Interviewer: A phenylalanine on one of the target's helices sits right against the binder. It belongs to an aminoglycoside phosphotransferase domain-containing protein from Streptomyces, possibly shown here as a single domain.

The target sequence: MNASTHELHVPTYARPVLVQATEPHPGLHVYPTPDEIADPGDTYVWRLGHHSGHVIAKFEQRTQAEDAARALGRVADWTRPAAGIRSDVDPEDVFDALGEFPCLFITDQAS

The starting minibinder, 80 residues long: SPEEFSPEVEEELMKILEILKEAFKKGKIDEEAVKEFAKIVKKAGLSEKQQRRNIRKLMAEVGFPSPFILKDILKAVKAQ

Modelled complex:
Amino acid sequence: MNASTHELHVPTYARPVLVQATEPHPGLHVYPTPDEIADPGDTYVWRLGHHSGHVIAKFEQRTQAEDAARALGRVADWTRPAAGIRSDVDPEDVFDALGEFPCLFITDQAS
Amino acid sequence: SPEEFSPEVEEELMKILEILKEAFKKGKIDEEAVKEFAKIVKKAGLSEKQQRRNIRKLMAEVGFPSPFILKDILKAVKAQ
């Protein structure tokens, strides 16, 4: 049983899917990639996402994603809407902050 | 100083990135491949800013946008 978990609706190409998520930093969620959209053979099955539904990066381990979420707390106020974050936050700062964590950065979802 | 790698250097670097990508999929860092990559980057003579920019571009082209590997590569370039 994971303490402090909650249900999260994850957008997919078909319909939103419920997953169990944590919120290691306000506005940032960690959850497993839904089976419905998982790539076969991809071991990076833990997503770090913004509360708007945008995915920031993916990781092999839940704890890596949760540690990365906490590290991103210094970069922005993640409780804000995605548009405000895009306006105020350089994506290079997000990318660089993730450099301590084995992960794959999810390319610009704001375009 | 140059702003970009030559096409020949880019082709070589992209081959090494594929090796790093395959190792990374298995949860491993191919440290010898990082060193070889770094040697090629160092010889190309780009500034640190242009190294970061161009390596990120190549990583994106091979579908391997890893901030972790970029950091390892840049450390290895400085160590040359």

How do they meet?

Designer: That residue is target F95, and binder R56, P67 and L70 gather around it. Binder R52, R56 and K71 pair with the target's acidic D96, E92 and E100, respectively, while binder F24 and the loop at 64 to 66 meet target loops. All structures and outcomes here are computed, so every statement about binding is a prediction rather than a measurement.

Interviewer: How does the first round, E22A+F24W+K71R+Q80L, fare?

Designer: It ranks about level with the start, which stays the incumbent. On helix 1, W24 keeps target Y44 and P102 but gives up F24's contacts with C103 and L104. On helix 4, R71 preserves lysine's positive charge and its salt bridge to target E100. Positions 22 and 80 have no lasting contact before or after.

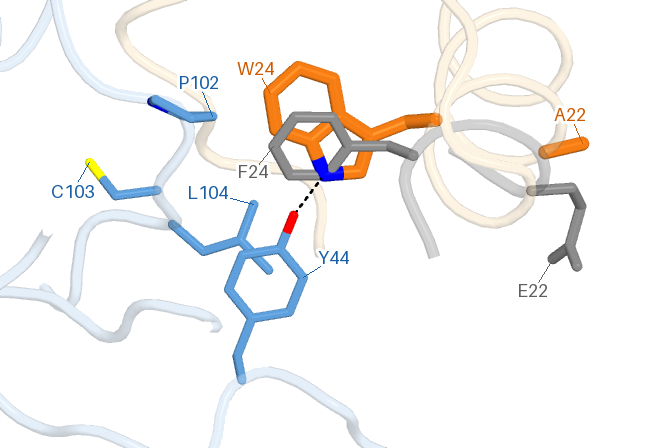
F24W and E22A with target Y44, P102, C103 and L104, showing old side chains in gray, new ones in orange and target residues in blue. Only one of the repeated predictions is pictured each time, with dashes for its possible hydrogen bonds; the discussion ignores those that don't recur across predictions.

Interviewer: What about F24Y alone?

Designer: It ranks lower. F24 rests against target Y44, P102, C103 and L104, a largely nonpolar surface where an added hydroxyl may be costly to bury. That is only an inference, since the variant has no reliable modelled placement.

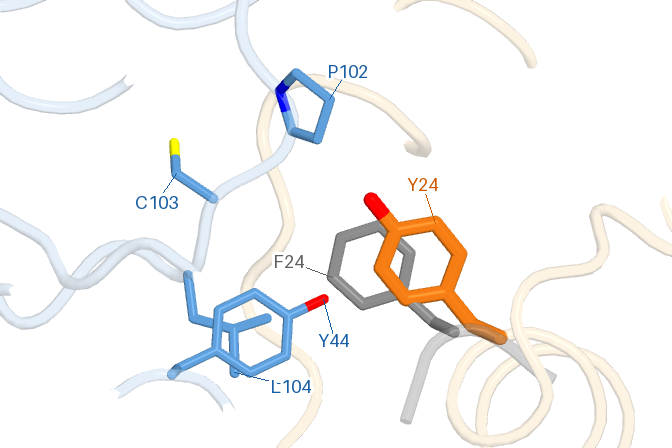
F24Y beside target Y44, P102, C103 and L104.

Interviewer: And F68Q, on helix 4?

Designer: It outperforms the start in silico and becomes the incumbent. F68 lies along target E100, F101 and P102, whereas Q68 meets only P102, and binder S66 loses its hydrogen bond to the target's C103 backbone. A polar side chain may suit the neighborhood of an acid, but the contacts alone don't explain the gain.

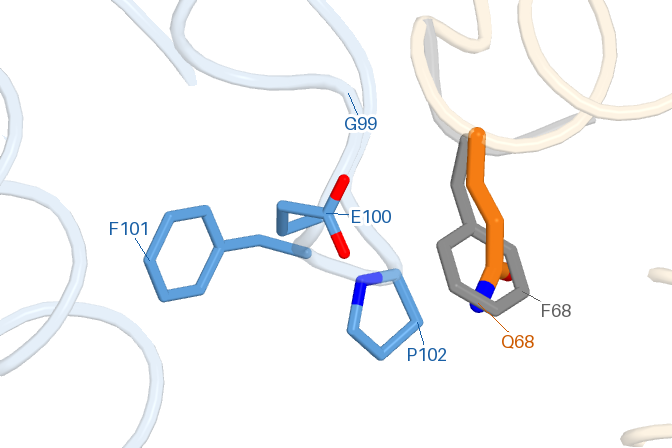
F68Q with target G99, E100, F101 and P102.

Interviewer: What happens next door with P67I?

Designer: That substitution is expected to hurt badly. P67 begins helix 4 and nestles among target F95, L98, C103 and F105. Isoleucine is hydrophobic too, yet the complex becomes uncertain, suggesting that proline's compact ring or its constrained backbone matters.

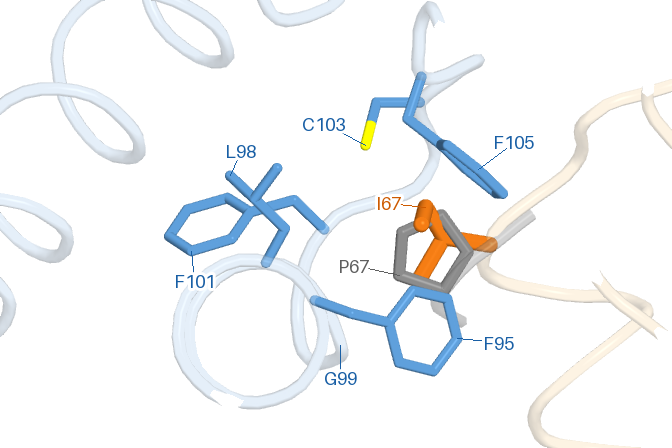
P67I among target F95, L98, C103 and F105.

Interviewer: How does R52H+P67F compare?

Designer: It ranks far lower, with no dependable structure. On helix 3, the shorter, mostly neutral histidine is unlikely to keep R52's salt bridge to target D96, and phenylalanine may crowd the space proline occupies. Either could be responsible.

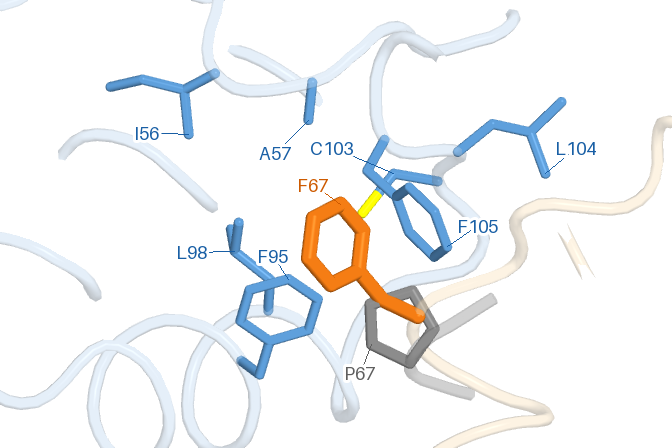
P67F with target residues including F95, L98, C103 and F105.

Interviewer: What does L70V do?

Designer: It is predicted to be harmless but no help, so the incumbent keeps leucine. Both side chains reach target F95 from helix 4, although binder F64 loses touch with target L104 in the variant. The exact size of this hydrophobic residue seems to matter little.

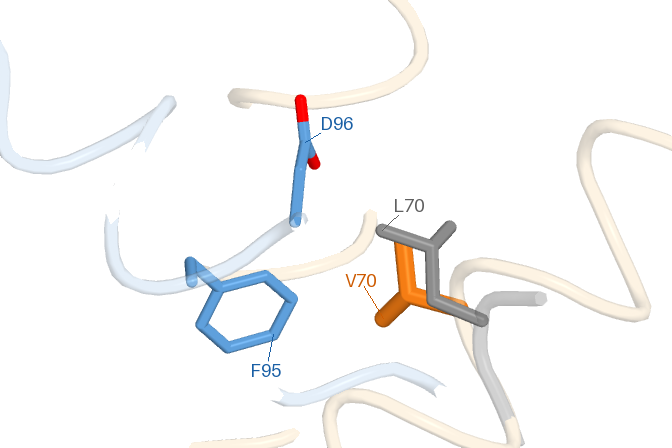
L70V near target F95 and D96.

Interviewer: And R52A+R56L, both on helix 3?

Designer: The pair underperforms in silico. R52 forms a salt bridge with target D96, and R56 forms one with E92 while leaning on F95. The variant's placement is unclear, but neither replacement can pair with an acid, so lost charge complementarity is a plausible cause.

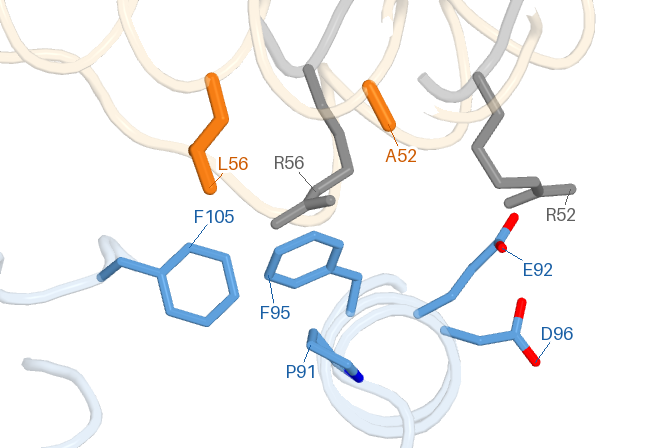
R52A and R56L with target P91, E92, F95, D96 and F105.

Interviewer: Where does R52Y+P67S land?

Designer: It is much less likely to bind, by the model, and yields no trustworthy arrangement. Tyrosine removes the charge facing target D96, while serine puts a small polar group where proline meets F95 and L98. This round cannot separate those effects.

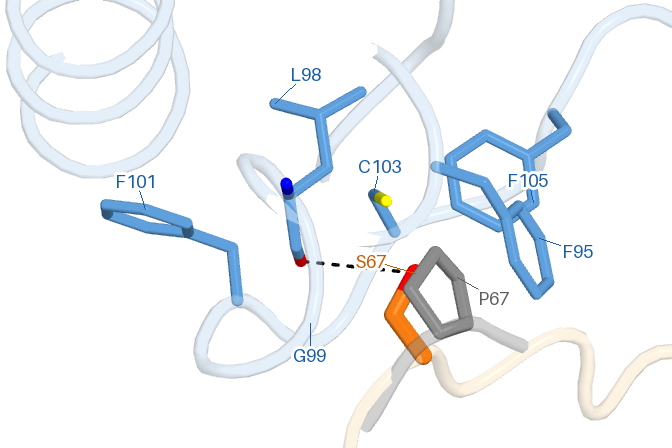
P67S with target F95, L98, C103 and F105.

Interviewer: What comes of F24Y+P65G?

Designer: It ranks far higher, and both substitutions join Q68 in the incumbent. F24 touches only target Y44 going into this round; Y24 adds L104 and a hydrogen bond to the C103 backbone. In the binder's loop, G65 gives up proline's nonpolar contact with target F105 but keeps the hydrogen bond between their backbones.

Glycine's flexibility may let the loop settle and accommodate the tyrosine. Still, F24Y alone ranks lower in the starting design, and P65G is not tested alone, so the credit belongs to the pair.

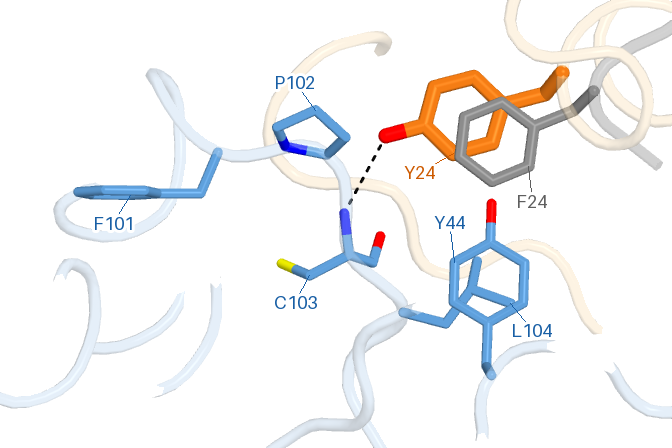
F24Y with target Y44, F101, P102, C103 and L104.

Interviewer: How about A60F+G65V+P67Y+Q68S?

Designer: That set is predicted to be very harmful. In the incumbent, A60 grazes target D108, G65 bonds to F105, P67 sits against F95, L98 and C103, and Q68 meets P102. The new contacts cannot be assigned reliably. Extra bulk at 60, 65 or 67 could prevent a close approach, but no single culprit is isolated.

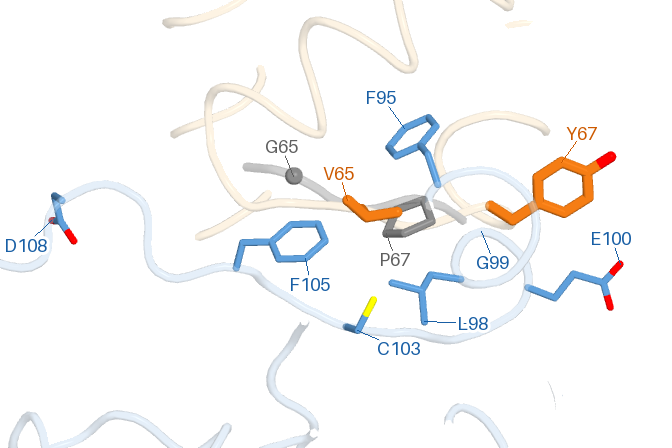
G65V and P67Y with target residues including F95, L98, C103 and F105.

Interviewer: What about P67V by itself?

Designer: It underperforms severely in silico, leaving no clear binding geometry. Valine is close to proline in size, so bulk against target F95, L98 and C103 is probably not the whole story. The ring's shape, or the way it starts the helix, seems important.

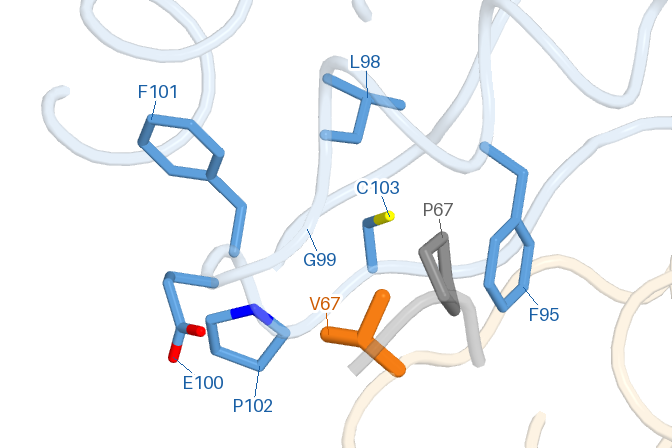
P67V amid target residues including F95, L98 and C103.

Interviewer: And F64W, in the loop?

Designer: By the model, binding becomes far less likely. F64 lies against target L104, ring against aliphatic side chain. Tryptophan's larger ring system may not fit there or may distort the loop, though the predicted complex is too uncertain to say.

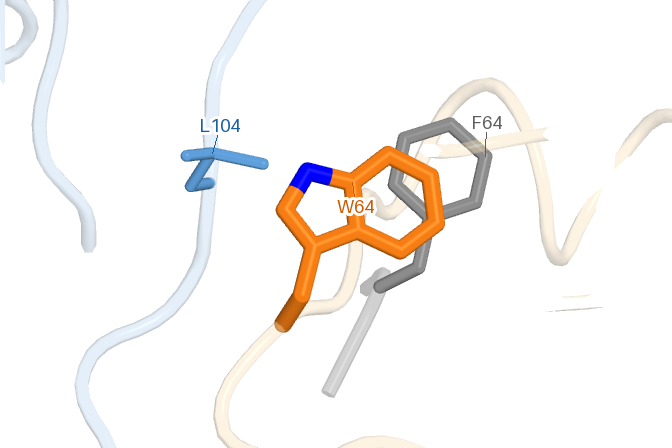
F64W beside target L104.

Interviewer: What is the result for R53K?

Designer: It is predicted to be helpful and is carried forward. This helix 3 position stays positively charged, and neither arginine nor lysine makes a persistent contact with the target. The contacts offer no explanation.

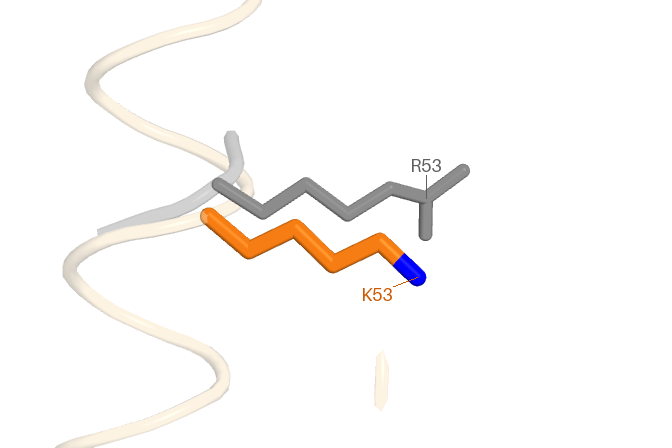
R53K, with no target residue near enough to draw.

Interviewer: How does P67V+K71F do?

Designer: It ranks far lower than the incumbent and cannot be placed with confidence. K71 lies over target G99 and forms a salt bridge with E100, which phenylalanine cannot make. But P67V alone already brings a large drop, so this says little about position 71.

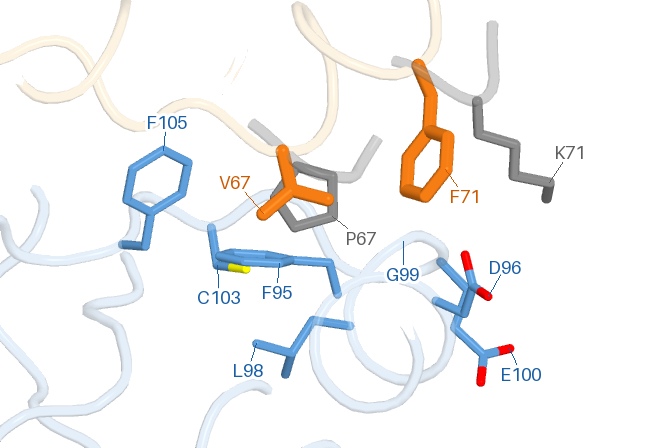
P67V and K71F with target residues including F95, L98, G99, E100 and C103.

Interviewer: What does the model make of G65L?

Designer: It is expected to hurt a great deal. L65 keeps the backbone hydrogen bond to target F105 and adds nonpolar contacts with F95 and F105, while binder R52 loses its contact and salt bridge with target E92. Perhaps making room for the side chain shifts the binder. Added hydrophobic contact does not guarantee a better prediction.

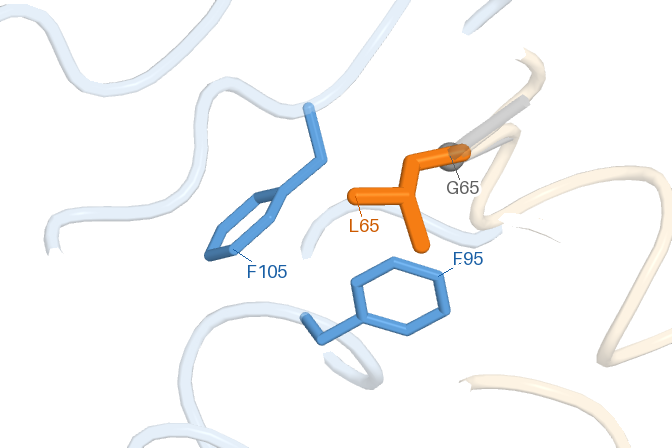
G65L with target F95 and F105.

Interviewer: And G65Q+Q68R?

Designer: That combination ranks lower. Q65 retains the backbone bond, rests on target F105 and adds a hydrogen bond to T107. R68 gives up glutamine's contact with target P102 and only brushes G99 and F101. The cost could come from that loss, from a less flexible loop, or from both.

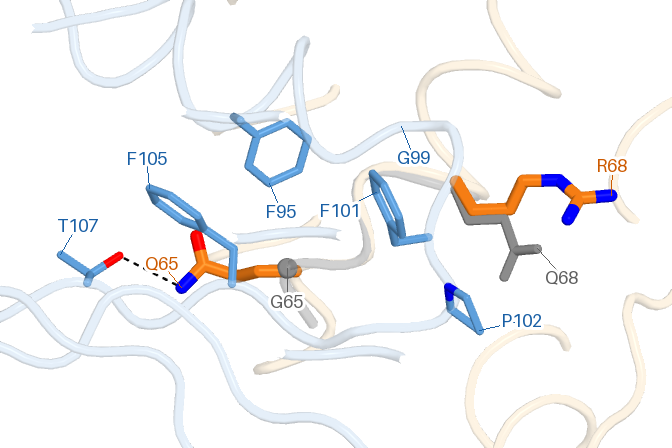
G65Q and Q68R with target residues including G99, F101, P102, F105 and T107.

Interviewer: What happens with Y24F+K25Y+L58A+L70R?

Designer: It outperforms the incumbent in silico and replaces it. F24 loses Y24's hydrogen bonds to target Y44 and C103, but still lies against Y44 and L104 and adds P102. Where K25 only skims target T43, Y25 meets Y44 and L104. Position 58 makes no regular contact either way.

R70 keeps leucine's contact with target F95, adding salt bridges to E92 and D96 and a hydrogen bond to the E92 backbone. Arginine plausibly suits this spot because its long chain can lie on the ring while its tip reaches the acids. Elsewhere, binder R52 gains contact with target D96, R56 with P91, and M59 with F95, although R52 loses its E92 salt bridge. No one substitution can claim the gain.

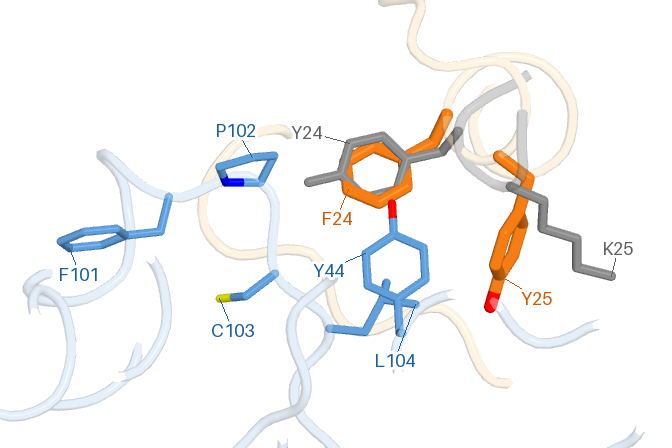
Y24F and K25Y with target Y44, F101, P102, C103 and L104.

Interviewer: Which design is best overall?

Designer: That one, which ranks far higher than the start and has a confidently predicted interface. It carries K25Y+R53K+L58A+P65G+F68Q+L70R, with position 24 back at phenylalanine.

Its sequence: SPEEFSPEVEEELMKILEILKEAFYKGKIDEEAVKEFAKIVKKAGLSEKQQRKNIRKAMAEVGFGSPQIRKDILKAVKAQ

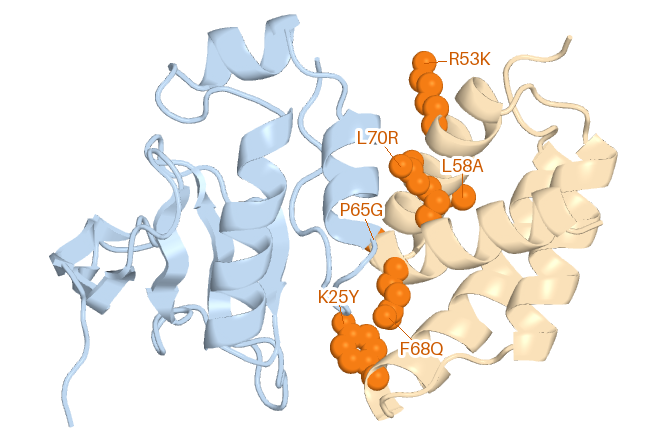
The whole final complex, with the target pale blue, the binder pale orange and side chains that differ from the start as orange spheres.

Interviewer: So what does this target want from a binder?

Designer: The predictions favor proline at binder position 67, seated against target F95, L98 and C103, with long, positive side chains nearby. Binder R52, R56 and R70 meet the acidic patch of target E92 and D96, R56 also reaches D108, and K71 pairs with E100. Binder M59 adds nonpolar cover for F95.

Along the target's loops, they favor aromatic residues at binder 24 and 25 against Y44 and L104, phenylalanine at 64 against L104, and glutamine at 68 beside P102. Glycine is preferred at 65, where the backbone supplies the hydrogen bond to target F105.

They argue against replacing P67, enlarging F64 to tryptophan, putting a bulky side chain at 65, or removing the charges at 52 and 56 together.